Client: The target is an archaeal RNA 2',3'-cyclic phosphodiesterase.

Target sequence: MRVFIAMDIKSNAIKDNIIKKQKDILANINAKPIKAEQLHFTLMFLGEISDAMLESIKEKLNEIKFKPINVKYKGVGAFPNTRSARIIWIGVDEESSKELKKIAKMIEDKLASLGFTTDKEFTPHITILRVKNKVNCNNIISDEEFGEEILDEIKVKKSELRPSGPVYSDLFTIHAS

Starting minibinder: QELDFDEFQELFDAFMKKNRSKLSNAQWEFGEQYLLELLEKADKDGSGTVSFDEFLEFAREVLEN

Folding the sequences together gives this model.
């Protein structure tokens, strides 16, 4: 099964602000919006794994202890770059970024013995639009704020990639303490 | 030459696994987006297939971005 580790956006008010932003961008750019219920931070991609490996991952992740984090959603950016964007995302402020990087590092450290690694230059972000053909999006880059909330759950998710889009299901949840 | 949906996803998963240490999260997201676009194309044109040349272009785009 294809698996990734994530933190979901919880606030409906923040999701509504993101949906408004998606609509503004879609007025001028041919892209696919991420559904509100699928908005998340990806902390680590695990790829295709066996059921036995999933059980080993759950055991390691149960050792993680983390406190609830305050996340302030801020900024609009693009990957790989703004001149030739494929993914448009919203970011977080500097303090929220530090906290998300700490959580991602804890996960990487726990799963390193199982052969999983993370990108050293982890940029916490929420993908909001997938652009079909590379596009210049320099004019949408901003420091706009989308709200603030406390996040307290790390989720292990199954991903099924279908012609109609991705389908996610939750396999396991780690709660903050 | 022509890969059905399952064959293409197996190649995708093998490629991503083989290159895991070389791929950032951004490249991983780009790869999944590209796969979804190819699956959508194959579904909409009624073929239910993706060519091996399209897989090679996918692989090149993921590694170069």
């Amino acid at each position: 099964m294809r698996v990734f580790i994530a933190m979901d956006i919880k606030s409906n008010a923040i999701k509504d602000n993101i949906i408004k932003k998606q609509k503004d961008i879609l007025a001028n750019i041919n892209a696919k919006p991420i559904k509100a219920e699928q908005l998340h931070f990806t902390l680590m991609f695990l790829g295709e794994i066996s059921d036995a490996m999933l059980e080993s991952i759950k055991e390691k992740l149960n050792e993680i202890k983390f406190k609830p984090i305050n996340v302030k959603y801020k900024g609009v950016g693009a990957f790989p770059n703004t001149r030739s964007a494929r993914i448009i995302w919203i970011g977080v402020d500097e303090e929220s970024s530090k906290e998300l990087k700490k959580i991602a590092k804890m996960i990487e450290d726990k799963l390193a013995s199982l052969g999983f690694t993370t990108d050293k230059e982890f940029t916490p972000h929420i993908t909001i639009l997938r652009v079909k053909n590379k596009v210049n999006c320099n004019n949408i880059i901003s420091d706009e704020e989308f709200g603030e909330e406390i996040l307290d759950e790390i989720k292990v998710k199954k991903s099924e990639l279908r012609p109609s889009g991705p389908v996610y299901s939750d396999l396991f949840t780690i709660h903050a303490s | 030459q022509e890969l059905d949906f399952d064959e293409f996803q197996e190649l995708f998963d093998a490629f991503m696994k083989k290159n895991r240490s070389k791929l950032s999260n951004a490249q991983w997201e780009f790869g999944e987006q590209y796969l979804l676009e190819l699956l959508e194309k194959a579904d909409k044109d009624g073929s239910g297939t993706v060519s091996f040349d399209e897989f090679l272009e996918f692989a090149r785009e993921v590694l170069e971005n």

Consultant: All structures and binding effects here are computed, and only experiments could confirm them.

Client: The first trial mutates the binder's Glu29 to Lys and Glu32 to Gln. What do they touch?

Consultant: Both sit in helix 2. Glu29 hydrogen-bonds to target His125 and Thr127 and lies against Phe45, while Glu32 meets target Leu161. Predicted affinity decreases sharply, and the binder cannot be placed reliably. Lysine probably cannot accept the hydrogen bonds glutamate does, though either mutation could be responsible.

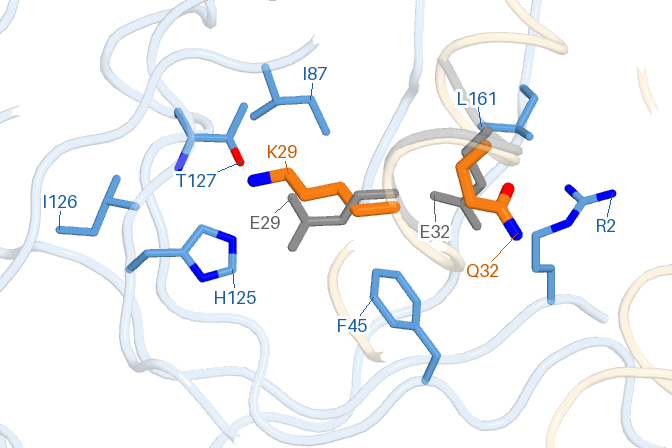
Glu29 to Lys and Glu32 to Gln, overlaid on the earlier pose near target His125, Thr127 and Leu161, with old side chains gray, new ones orange and target residues blue. Here and below, any dashes link polar atoms that lie close in one sampled model; a bond that most other predictions lack is treated as absent in the text.

Client: What about Glu37 to Asp?

Consultant: This helix 2 glutamate forms a salt bridge with target Arg86. Predicted binding is greatly improved, making this the working design. Asp37 pairs with target Lys132 instead, and binder Phe12 gains contact with target Arg2. The shorter acid may let the helix settle more comfortably.

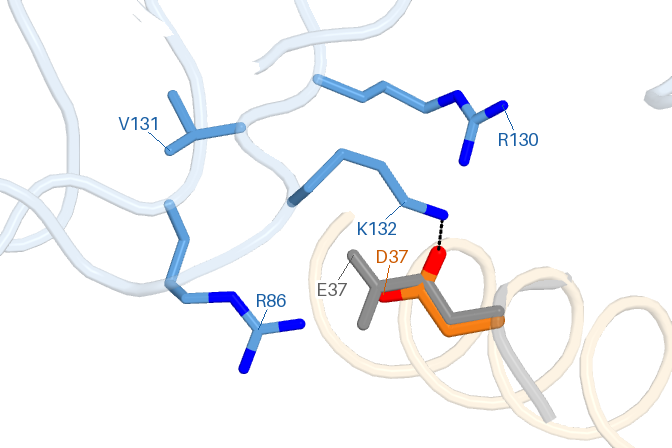
Glu37 to Asp, with target Arg86 and Lys132.

Client: Next is Glu61 to Pro.

Consultant: Glu61, in helix 3, only grazes target Lys134. The variant scores far below the working design. Pro61 has no lasting target contact, and distant binder Gln9 loses its hydrogen bonds. Proline lacks a backbone NH, so it probably disrupts the helix and shifts the binder.

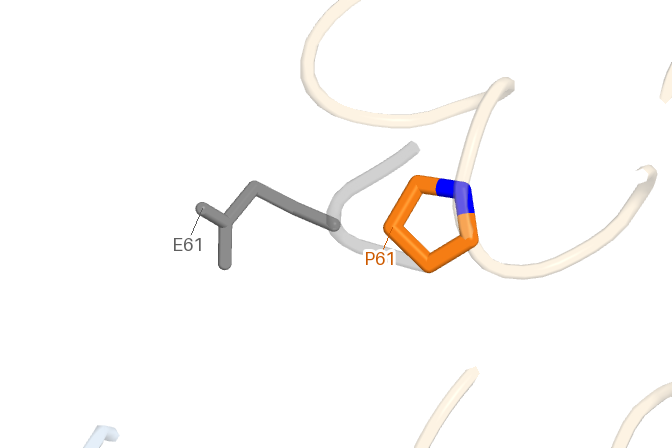
Glu61 to Pro, with the old binder overlaid on the new pose and no target residue close enough to draw.

Client: And Asp13 to His with Trp28 to Ser?

Consultant: Asp13, in helix 1, makes a salt bridge with target Arg2 and touches Glu48. Trp28, in helix 2, covers target Phe45 and Gly47. The predicted effect is strongly negative, with no dependable pose. Removing a charge pair and a broad aromatic surface together could explain it.

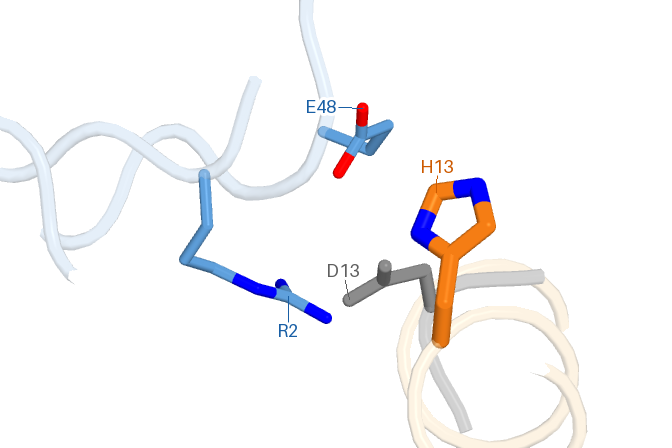
Asp13 to His, with target Arg2 and Glu48.

Client: How does Tyr34 to Arg fare?

Consultant: Tyr34, in helix 2, has no persistent target contact. Predicted binding is essentially unchanged, so the tyrosine stays. Arg34 finds no partner either, which may explain the tolerance, although binder Phe30 loses some packing.

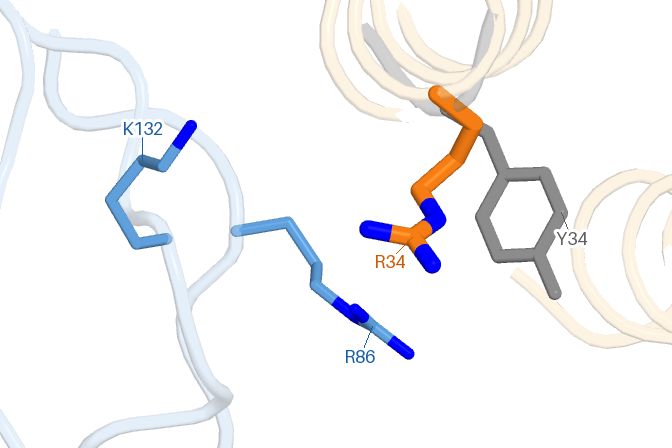
Tyr34 to Arg, with target Arg86 and Lys132.

Client: Now Gln9 to Met with Arg20 to Lys.

Consultant: Both are in helix 1. Gln9 hydrogen-bonds to target Arg2 and the Leu161 backbone. Arg20 bonds to the target's Leu46 backbone and touches Phe116. This is expected to be a weaker binder. Met9 rests against Leu161 and Lys20 against Phe116, but the hydrogen bonds vanish, which likely accounts for the decline.

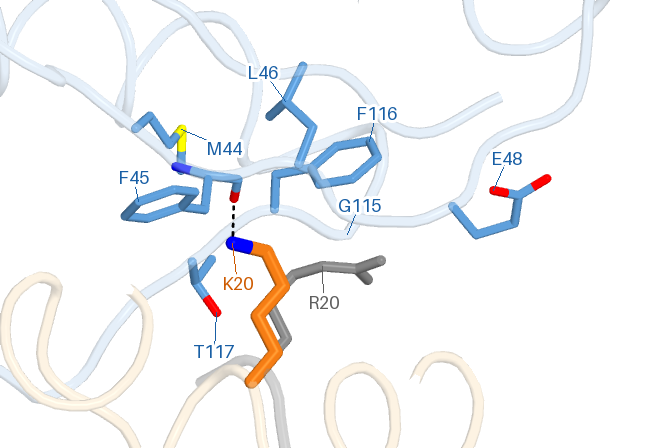
Arg20 to Lys, with target Leu46 and Phe116.

Client: What happens with Lys22 to Pro and Phe30 to Leu?

Consultant: Lys22, ending helix 1, brushes target Lys120. Phe30, in helix 2, nestles among target Phe79, Pro80, Arg86 and Ile87. Predicted affinity decreases steeply. Both replacements keep the same neighbors, while binder Gln9 loses its hydrogen bonds. Proline may strain the turn, or leucine may fill the site less well.

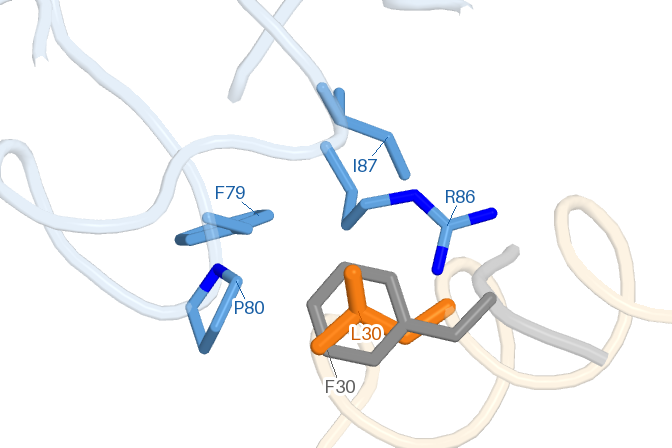
Phe30 to Leu, with target Phe79, Pro80, Arg86 and Ile87.

Client: Suppose Asp13 to His is paired with Gln33 to Trp.

Consultant: Asp13 has its salt bridge to target Arg2. Gln33, in helix 2, bonds to the backbone of target Arg86 and Val131 and lies along Arg130. Predicted binding is much reduced. His13 keeps a hydrogen bond to Arg2 without the charge pairing, and Trp33 contacts target Ile34 and Arg130 without the backbone bonds. Lost charge or added bulk could be the cause.

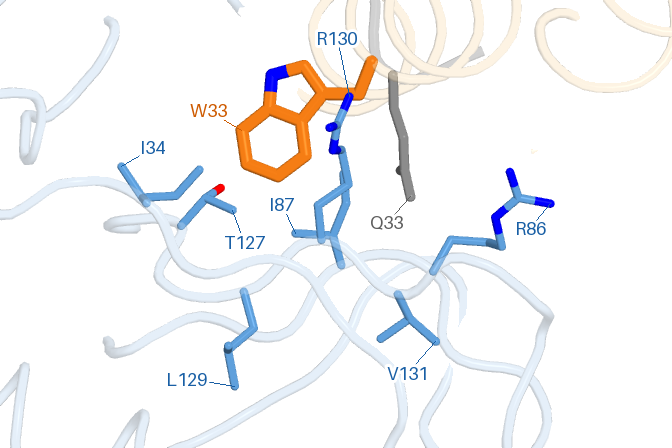
Gln33 to Trp, with target Ile34, Arg86, Arg130 and Val131.

Client: What does Ser24 to Ala do?

Consultant: Ser24, in the loop before helix 2, sits against target Lys120. The predicted effect is negative. Alanine keeps that contact, though binder Phe5 and Phe12 lose theirs. Serine often caps the start of a helix, so its hydroxyl may support the binder's own shape.

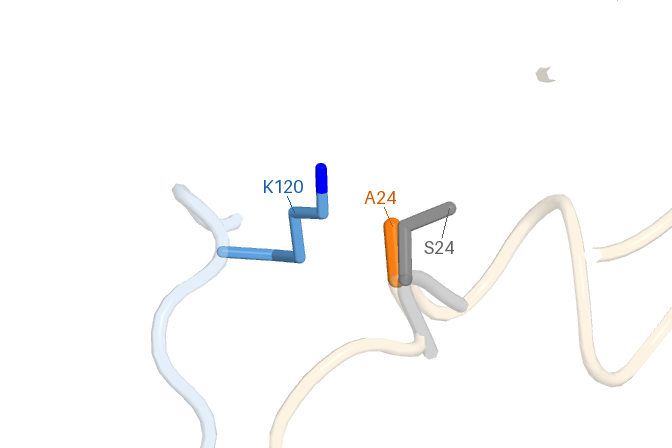
Ser24 to Ala, with target Lys120.

Client: Then Phe5 to Glu with Ser21 to Arg?

Consultant: In helix 1, Phe5 leans on target Pro163, and Ser21 shares a backbone hydrogen bond with target Asp119. Predicted affinity increases, and both mutations join the working design. Glu5 hardly reaches Pro163. Arg21 keeps the backbone bond, adds a salt bridge to Asp119 and bonds through its backbone to target Thr118. A firmer hold on that loop is the plausible reason, but neither mutation is tested alone.

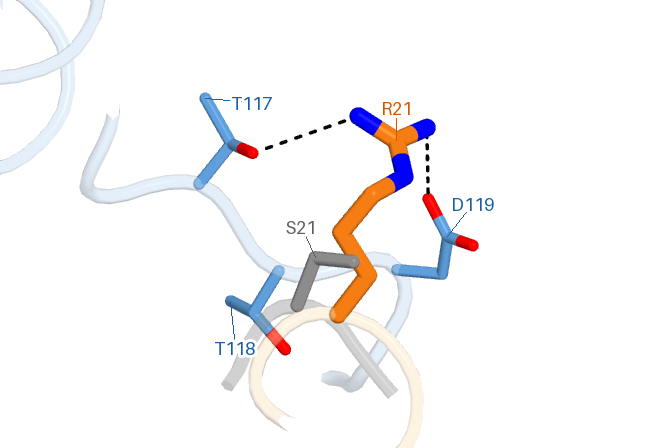
Ser21 to Arg, with target Thr118 and Asp119.

Client: How about Arg20 to Lys by itself?

Consultant: Arg20 now bonds to the backbone of target Phe45 and Leu46, and touches Leu46 and Phe116. The variant scores below the working design. Lys20 bonds to the target's Gly115 backbone instead. Charge is preserved, so arginine's reach and branched hydrogen-bonding tip seem to matter.

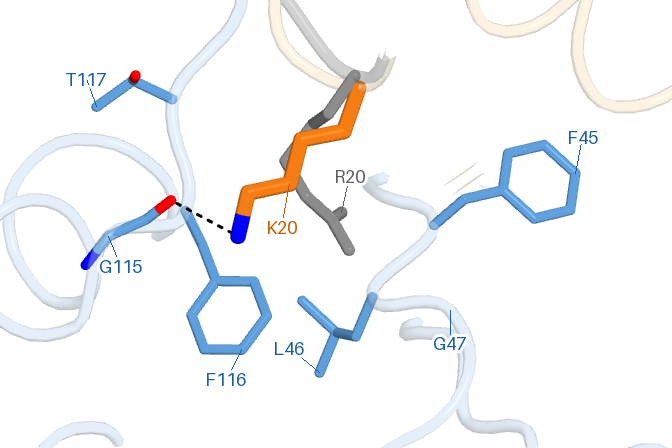
Arg20 to Lys, with target Phe45, Leu46, Gly115 and Phe116.

Client: And Glu32 to Met?

Consultant: Glu32 rests on target Leu161. Predicted affinity holds about level, and the mutation is not kept. Met32 also reaches target Arg2 and Phe45, but binder Gln33 loses its bond to target Val131, so gains and losses may cancel. An acid appears unnecessary here, hinting that position 29 mattered more in the first trial.

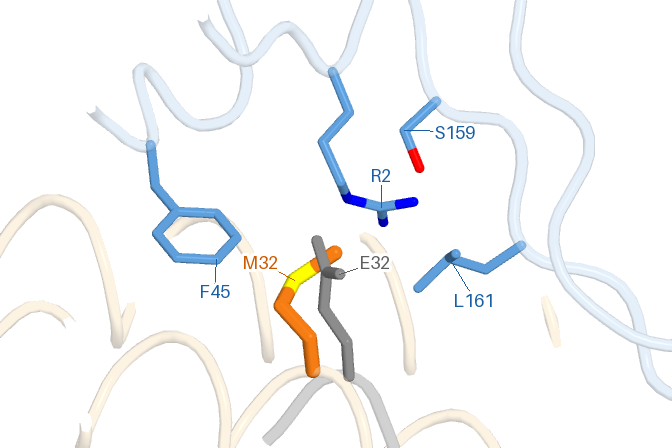
Glu32 to Met, with target Arg2, Phe45 and Leu161.

Client: Next comes Ala26 to Phe.

Consultant: Ala26, early in helix 2, touches only target Phe79. This is expected to be a stronger binder and becomes the working design. Phe26 contacts target Phe79, Trp89, Thr123 and His125, apparently filling an aromatic pocket that alanine leaves mostly empty.

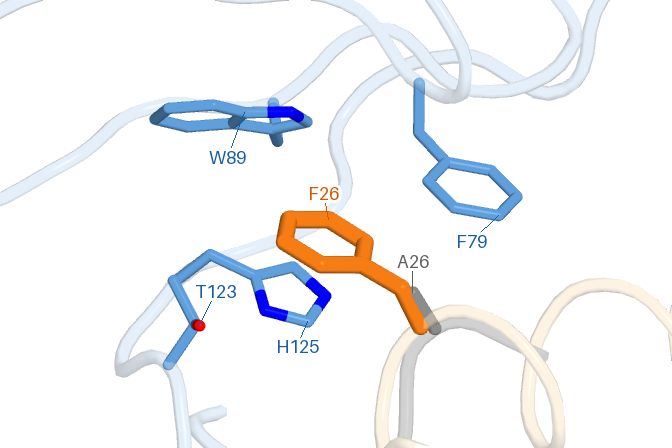
Ala26 to Phe, with target Phe79, Trp89, Thr123 and His125.

Client: What of Phe12 to Tyr with Gln33 to Ala?

Consultant: Phe12, in helix 1, lies against target Arg2, and Gln33 now touches target Ile87 and Arg130. Predicted binding is about the same, and neither is adopted. Tyr12 still meets Arg2, and Ala33 retains Arg130. Glutamine seems dispensable in this design, unless the tyrosine compensates.

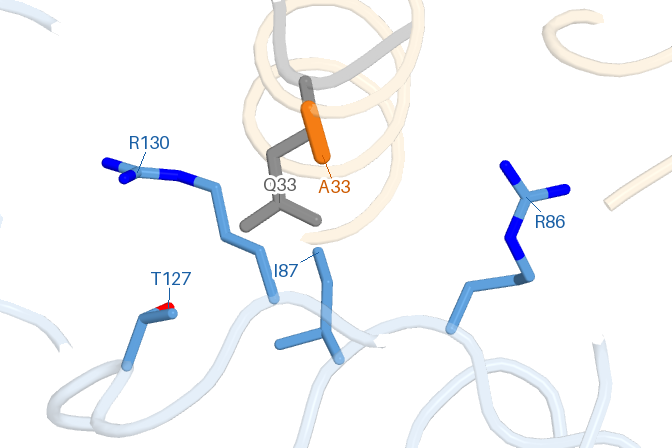
Gln33 to Ala, with target Ile87 and Arg130.

Client: How does Gln9 to Asn compare?

Consultant: Gln9 links target Arg2 and the Leu161 backbone through hydrogen bonds. Predicted binding is reduced. Asn9 holds only Arg2, probably because it is too short to reach both.

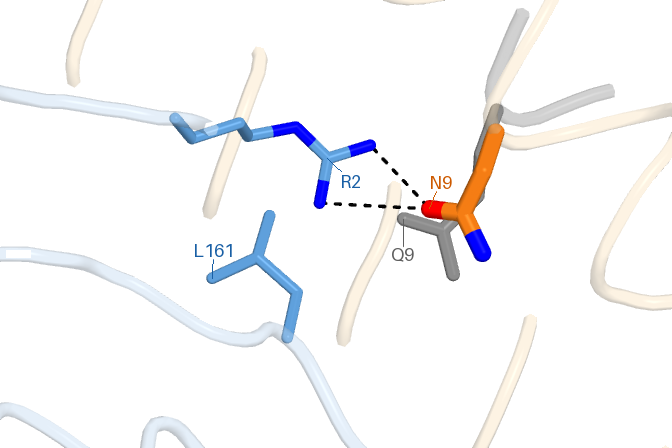
Gln9 to Asn, with target Arg2 and Leu161.

Client: And Arg20 to Phe with Leu35 to Phe?

Consultant: Arg20 bonds to the backbone of target Phe45 and Leu46, while Leu35, in helix 2, contacts target Leu161. The result scores far below the working design. Phe20 lies against target Phe45, Leu46 and Phe116 without those bonds, and Phe35 still meets Leu161. As with lysine, losing arginine's bonds probably hurts, though extra bulk at 35 may contribute.

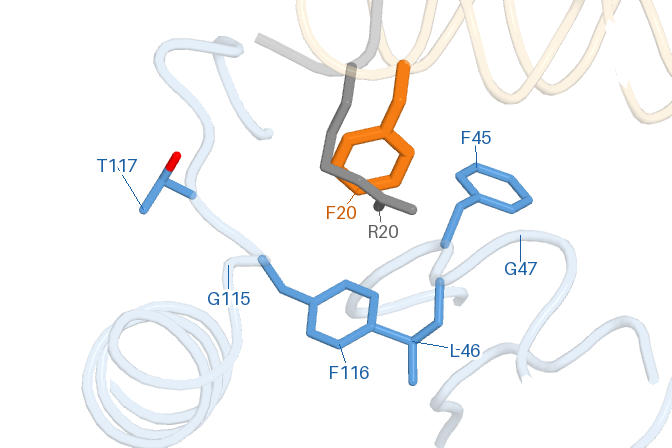
Arg20 to Phe, with target Phe45, Leu46 and Phe116.

Client: Which design is best overall?

Consultant: The one carrying Phe5 to Glu, Ser21 to Arg, Ala26 to Phe and Glu37 to Asp. Its predicted affinity is far above the starting binder's, with a confidently modelled interface.

Final sequence: QELDEDEFQELFDAFMKKNRRKLSNFQWEFGEQYLLDLLEKADKDGSGTVSFDEFLEFAREVLEN

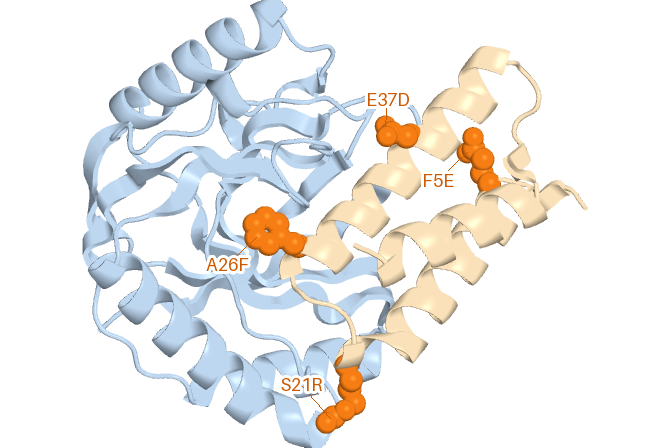
The final complex, with the target pale blue, the binder pale orange and side chains that differ from the start as orange spheres.

Client: So what does this target want from a binder?

Consultant: The predictions favor an aromatic ring at binder position 26, beside target Phe79 and Trp89, and a short acid at 37, facing target Lys132. They favor polar side chains with enough reach: Gln9 for target Arg2 and Leu161, and Arg20 for the target backbone at Phe45 and Leu46.

Paired mutations lend less certain support to binder Asp13 for target Arg2, Arg21 for target Asp119, Glu29 for target His125 and Thr127, and aromatic packing at 28 and 30. Binder positions 32 and 34 appear tolerant. The predictions favor keeping Ser24 and avoiding proline in helix 3, and they suggest caution with bulk at 33 or with trading hydrogen bonds for hydrophobic contact.